Researcher: The target is a bacterial PemK/MazF family toxin from a type II toxin-antitoxin system: MTSRSPSPPAPAPSCLPTSRRKPGPAPWVSTKARPGEVWFADLGLAAKNRPVLVLAVPNENDARSLVVVAPLTSQIRNLRGEVALGPLPWLPKLSAVNVQGLASFDPSYLARKMGQLDSRRLAAVKDALRDLLDL

The starting binder is a nanobody: QVQLQESGGGLVQAGGSLRLSCAASGRTSGILRMGWFRQAPGTEREFVAAIFWRVGDTYYADSVKGRFTISIDKAKNTVYLQMNSLKPEDTAVYYCAALVPINRFSPLEYWGQGTQVTVSS

The predicted pose of the binder on its target:
Amino acid sequence: MTSRSPSPPAPAPSCLPTSRRKPGPAPWVSTKARPGEVWFADLGLAAKNRPVLVLAVPNENDARSLVVVAPLTSQIRNLRGEVALGPLPWLPKLSAVNVQGLASFDPSYLARKMGQLDSRRLAAVKDALRDLLDL
Amino acid sequence: QVQLQESGGGLVQAGGSLRLSCAASGRTSGILRMGWFRQAPGTEREFVAAIFWRVGDTYYADSVKGRFTISIDKAKNTVYLQMNSLKPEDTAVYYCAALVPINRFSPLEYWGQGTQVTVSS
């Protein structure tokens, strides 16, 4: 037996509590995203990397651990559901939040925190989202 | 299907350095992140460091910041962990891991077999 893996802790995985209460091994991300933050996201092969606004995060006890986001777009067309952000020092291109792009994905796809919207900008996004969802 | 093979573990004196390597093989084109975790006897496996394959962003546990550096060589499908200023508390089995999306909602995790790092006083 090589030094790579001593055999003594093999029974530890058989002693695991139900894995349904904890998603897999320890989280891959050391920081928790919070609502109102803008993160650069990497969705893998087919999807473009892009900034997303975090709108909701899972609670500790949620069985499904997804973040709810709306993407940013630099192609601002002043369409319904676009909320222009104006200049922000941490945002390299003038952008809008596209609430019609509302989506969810695994939090592990959030790569880097870019910044946080102030309360006025976040309120504007929430208003656009309420209008979209007829709430 | 991704297979991960760690190497570079061993015995080192406190204050010393080691570099761990983890080579990925199989269907590696979909890897989103690779990372290192560690587990000391009697403890839960803990996060050490991770890197996003395409964008290159890195993350570190507070206990290793400033001492450990994660990096990749995409041509070799290999992730490295440079461990400097090692302490006895760093003694653990170090596991390489890869995260591969199935879709936007469900990533798969792949794990290596682990490599022992022992830091003596």

Where does it sit?

Modeller: The site includes the target's helical Trp28, Ser108 and Tyr109, strand residues Phe40, Ala111 and Arg112, and loops carrying Asp42 through Ala46, Leu66 and Asp106. Numbering runs sequentially along each chain, without an antibody scheme. All structures, and all effects on binding, are computed rather than measured. Each design is compared with the best so far, called the reference.

Researcher: What happens with the binder's Phe52 to Thr, in CDR2?

Modeller: That is predicted to be deleterious. Phe52 lies against the target's Asp42, Tyr109, Leu110 and Ala111, and with threonine the binder cannot be placed reliably. The smaller side chain probably covers too little of that patch in this setting. The starting design remains the reference.

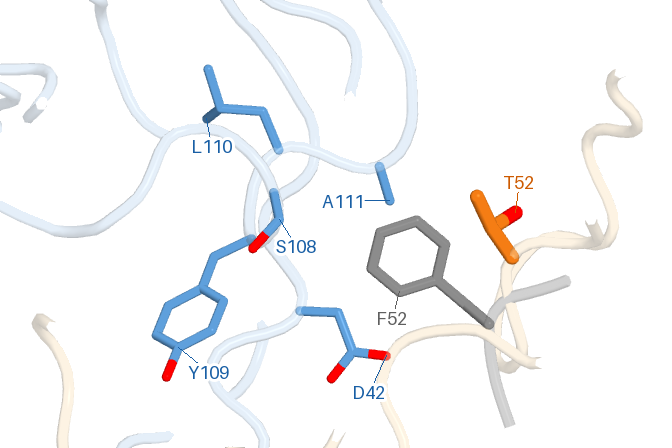
Phe52 to Thr, with the old side chain gray, the new one orange, and target residues including Asp42, Tyr109 and Ala111 blue. The close-ups each come from a single predicted structure, whose polar contacts are dashed; a bond that most other predictions lack is treated as absent in the text.

Researcher: And Arg33 to Tyr, in CDR1?

Modeller: It is also predicted to be deleterious, and is dropped. Arg33 rests on the target's Trp28 and hydrogen bonds to the backbone of Trp28 and Ser108. The tyrosine design has no dependable pose, perhaps because a rigid ring cannot reach backbone carbonyls as arginine's flexible, donor-rich side chain does.

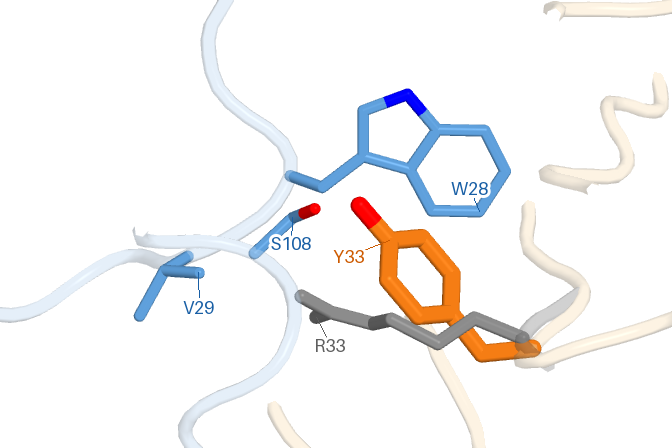
Arg33 to Tyr beside the target's Trp28, Val29 and Ser108.

Researcher: What about its neighbour, Leu32 to Ile?

Modeller: This substitution is predicted to be beneficial, and Ile32 enters the reference. Both isomers touch the target's Asp42 and Tyr109, but the binder settles differently. Its Val55 and Ser106 gain backbone hydrogen bonds to the target's Arg112 and Tyr109 respectively, and its Pro101 meets Leu43. Branching closer to the backbone may seat the loops better.

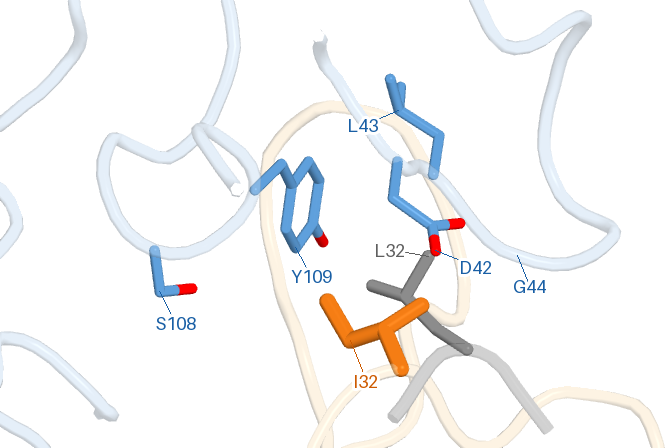
Leu32 to Ile among the target's Asp42, Leu43 and Tyr109.

Researcher: Suppose Phe52 to Thr comes together with Pro101 to Gly, in CDR3.

Modeller: The pair is predicted to be beneficial, and both are carried forward. Thr52 keeps contact with the target's Ala111 but gives up Leu110. Gly101 trades proline's packing against Leu43 and Tyr109 for a backbone-to-backbone hydrogen bond with the target's Leu45. As the binder moves, its Arg33 gains a bond to the Leu110 backbone, while its Phe105 leaves the target's Leu66 and takes over Arg104's backbone bond with Asp106.

Glycine's flexibility may let the loop approach the target. Threonine alone fared poorly before, but position 32 has changed since, so Gly101 cannot take sole credit.

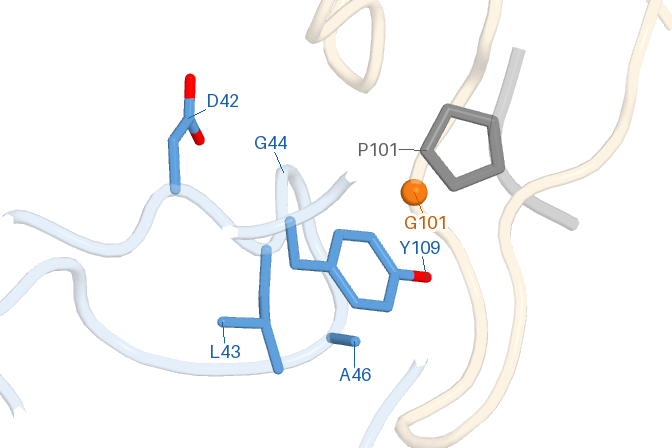
Pro101 to Gly near the target's Leu43, Gly44, Ala46 and Tyr109.

Researcher: How does Leu99 to Tyr, in CDR3, fare?

Modeller: It is predicted to be deleterious, so Leu99 stays. Leucine sits against the target's Trp28, and tyrosine also reaches Val29 and Ser108. However, the binder shifts, breaking the hydrogen bonds from its Glu109 to Trp28 and its Ser106 to the target's Tyr109. Accommodating the ring seems to cost more than the added packing returns.

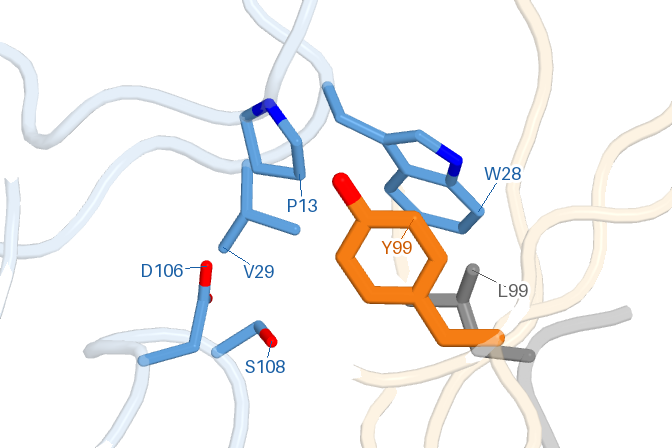
Leu99 to Tyr with the target's Trp28, Val29 and Ser108.

Researcher: What of Gly30 to Asn in CDR1, with Ser106 to Val and Leu108 to Gln in CDR3?

Modeller: Together they are predicted to be strongly deleterious, and none is kept. In the reference, Gly30 grazes the target's Gly44 and Leu45, Ser106 bonds through its backbone to Tyr109, and Leu108 has no lasting partner. The new design has no trustworthy placement, so contacts cannot identify the cause.

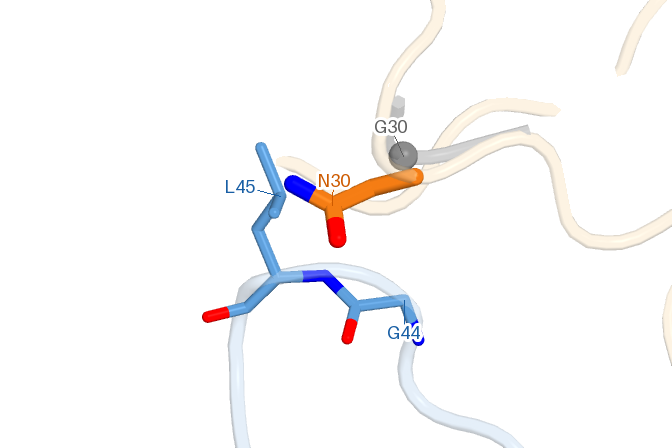
Gly30 to Asn next to the target's Gly44 and Leu45.

Researcher: And Arg33 to Val with Tyr110 to Asp, in CDR3?

Modeller: This design is predicted to be strongly deleterious too, leaving the reference unchanged. No convincing complex emerges. Valine cannot supply Arg33's side-chain hydrogen bonds to the target's Ser108 and Leu110 backbone, a plausible cause. Tyr110 makes no consistent target contact, but replacing it could still disturb the binder's loop.

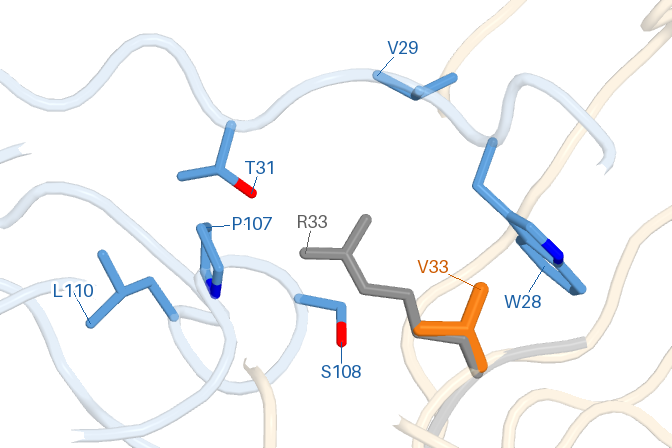
Arg33 to Val near the target's Trp28, Ser108 and Leu110.

Researcher: Take one substitution in each CDR: Ser29 to Arg, Tyr59 to Asn and Phe105 to Ile.

Modeller: That combination is predicted to be beneficial and becomes the reference. The pose adjusts, though position 29 still only brushes the target's Leu45. Where Tyr59 skimmed Ala111, Asn59 hydrogen bonds to the target's Trp28 backbone and lies against Ser30. Ile105 retains the backbone bond with Asp106 and adds hydrophobic contact with the target's Leu66. The compact amide and the aliphatic chain both look well suited, but their effects are not separated.

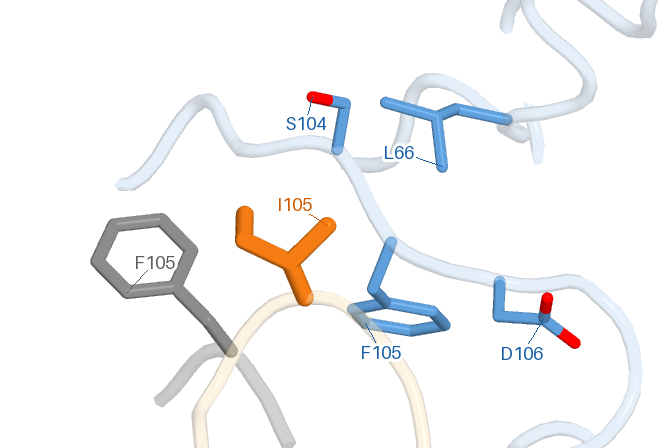
Binder Phe105 to Ile beside the target's Leu66, Ser104, Phe105 and Asp106.

Researcher: What follows from Ile32 to Leu with Asn59 to Leu?

Modeller: A strongly deleterious effect is predicted, so neither is adopted. Leu32 touches the same target residues as isoleucine: Asp42, Leu43 and Tyr109. Leu59 contacts Val29 and Ser30 but cannot hydrogen bond to Trp28. The binder's Thr52 and Asp57 also lose their packing against Ala111 and Arg112. The missing amide may matter, as may the earlier preference for isoleucine at 32.

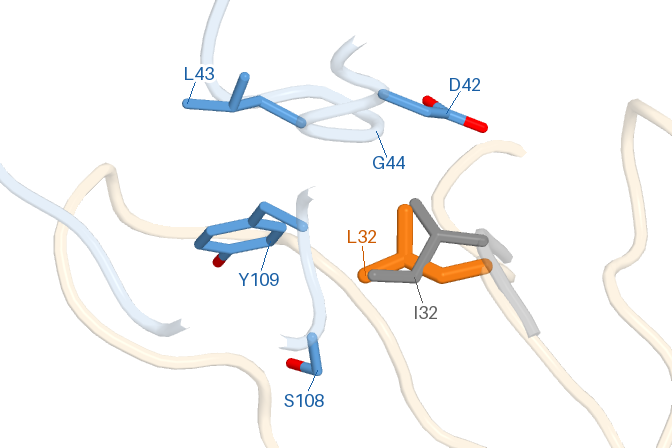
Ile32 to Leu with the target's Asp42, Leu43 and Tyr109.

Researcher: How about Ile32 to Thr, Asn59 to Ser and, in CDR3, Ile102 to Thr?

Modeller: These are predicted to be strongly deleterious and are set aside. The binder's position becomes uncertain. Threonine offers less hydrophobic surface than Ile32 to the target's Leu43 and Tyr109, and serine may be too short to reach the Trp28 backbone. Ile102 has only glancing contacts in the reference, yet its replacement could contribute.

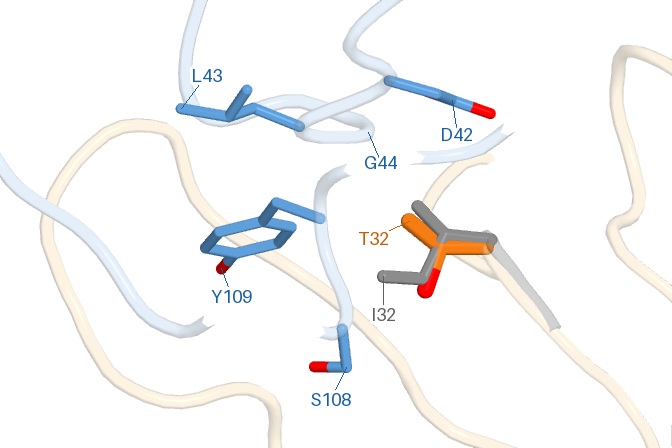
Ile32 to Thr near the target's Asp42, Leu43 and Tyr109.

Researcher: And Arg33 to Ser with Pro107 to Ser, in CDR3?

Modeller: The reference stands, as this pair is predicted to be strongly deleterious. Arg33 spans the target's Trp28, Ser108 and Leu110, while Pro107 nestles against Asp106 and Tyr109. With serines there is no reliable pose. Losing arginine's reach, proline's rigidity or both could explain it.

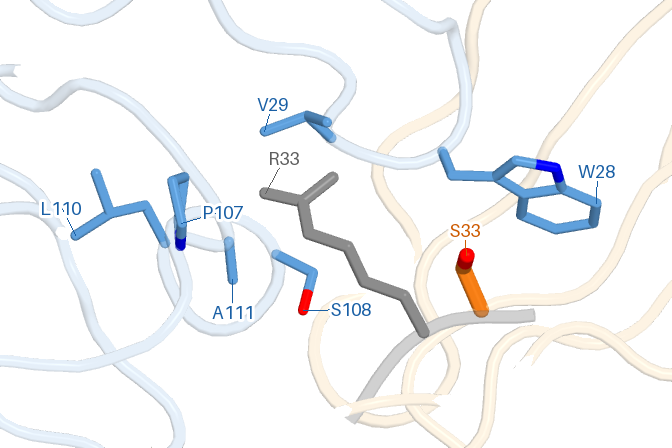
Arg33 to Ser beside the target's Trp28, Ser108 and Leu110.

Researcher: What do Ser106 to Val and Glu109 to Tyr do in CDR3?

Modeller: They are predicted to be strongly deleterious and are not retained. Val106 preserves serine's contact with the target's Asp106 and its backbone bond to the target's Tyr109. The binder's new tyrosine loses glutamate's hydrogen bond to Trp28 and finds no stable partner. In the altered pose, the binder's Arg33, Thr52 and Val55 lose packing against Ser108, Ala111 and Phe40 respectively. That points toward the loss of glutamate, without clearing valine.

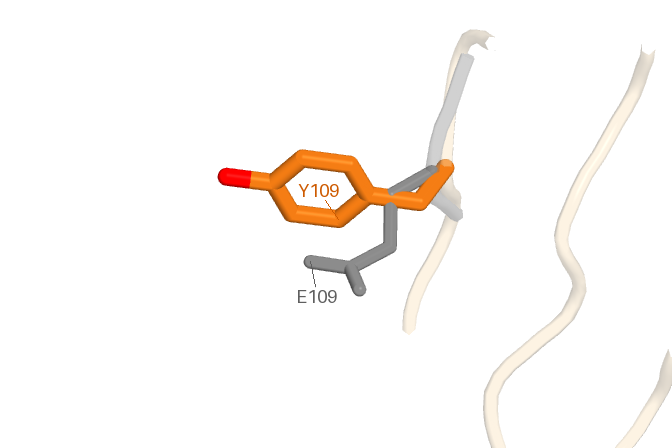
Binder Glu109 to Tyr, with no target residue near enough to draw.

Researcher: What about Ile32 to Tyr alone?

Modeller: It is predicted to be deleterious, and Ile32 stays. Tyrosine keeps the target's Asp42 and Tyr109 and hydrogen bonds to Ser108, but leaves Leu43. The binder repositions, gaining contacts such as its Phe47 with Trp28, while its Arg33, Asp57 and Asn59 lose packing against Ser108, Arg112 and Ser30. The ring may be too bulky for the reference arrangement.

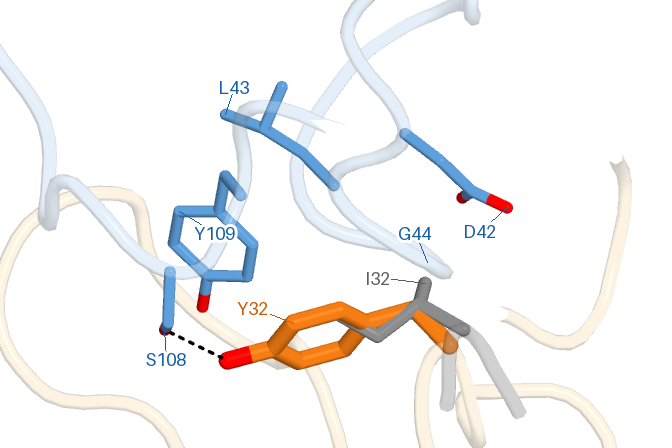
Ile32 to Tyr among the target's Asp42, Leu43, Ser108 and Tyr109.

Researcher: And Pro107 to Arg?

Modeller: That substitution is predicted to be strongly deleterious, so proline remains. Arginine forms a salt bridge with the target's Asp106 but abandons Tyr109. The pose changes, the backbone bond with Asp106 passes from the binder's Ile105 to Arg104, and Asn59 parts from the target's Ser30. Pairing charges apparently cannot replace proline's packing and its restraint on the loop.

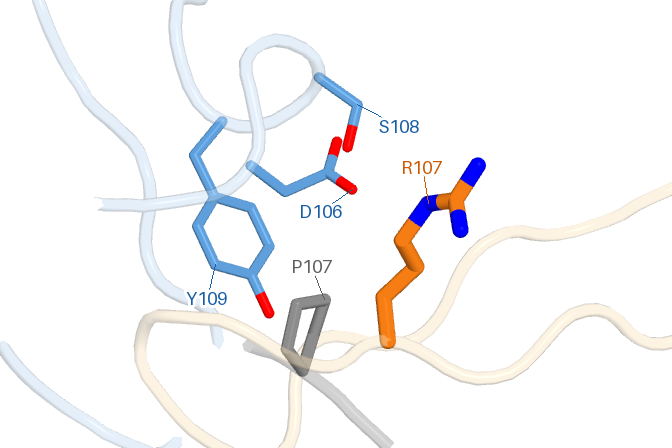
Pro107 to Arg with the target's Asp106, Ser108 and Tyr109.

Researcher: What happens with Ile32 to Thr, Tyr110 to Arg and, in CDR2, Arg54 to Lys?

Modeller: The design is predicted to be strongly deleterious and is dropped. It has no well-defined pose. Lysine keeps the charge behind Arg54's salt bridge to the target's Asp42, but lacks its forked geometry. Thr32 may weaken hydrophobic packing, while Tyr110 has no persistent contact to lose. The individual effects remain unresolved.

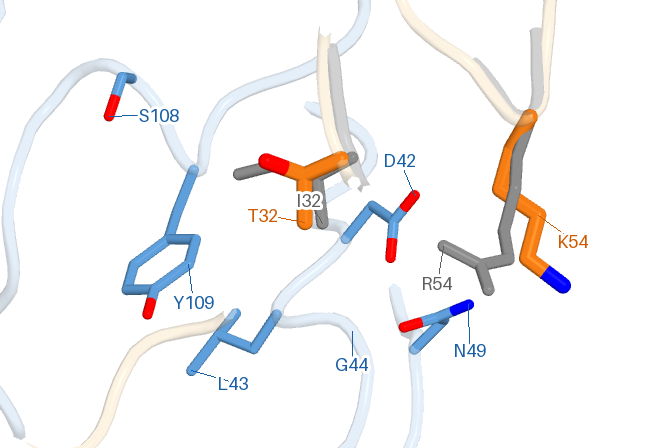
Ile32 to Thr and Arg54 to Lys near the target's Asp42, Leu43, Asn49 and Tyr109.

Researcher: Which design is best overall?

Modeller: The one carrying Ser29 to Arg, Leu32 to Ile, Phe52 to Thr, Tyr59 to Asn, Pro101 to Gly and Phe105 to Ile. Its interface is modelled with confidence, and it is predicted to bind far better than the start: QVQLQESGGGLVQAGGSLRLSCAASGRTRGIIRMGWFRQAPGTEREFVAAITWRVGDTNYADSVKGRFTISIDKAKNTVYLQMNSLKPEDTAVYYCAALVGINRISPLEYWGQGTQVTVSS

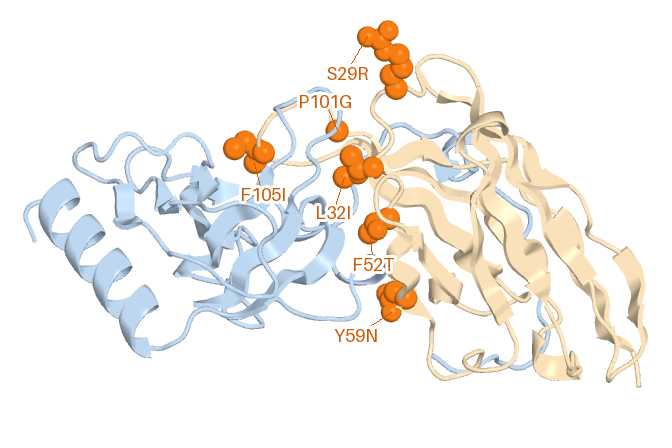
The final complex, with the target pale blue, the binder pale orange and the substituted side chains as orange spheres.

Researcher: So what does this target want from a binder?

Modeller: The predictions favor surrounding the target's Trp28 with the binder's Phe37, Ala97 and Leu99, plus hydrogen bonds from Glu109 and Asn59. They favor arginine at 33 to reach the target's backbone, and isoleucine at 32 and proline at 107 against the target's Tyr109. The binder's Arg54 and Asp57 complement the charges of Asp42 and Arg112, while Val55 covers Phe40. Flexible Gly101 and aliphatic Ile105 pair with the target's backbone, although they, like Thr52 and Asn59, are supported only in combinations.

The predictions disfavor tyrosine at 32, 33 or 99, arginine at 107, and combinations that strip hydrogen-bonding groups from 33, 59 or 109. A new local contact is a poor guide when it displaces the rest of the interface.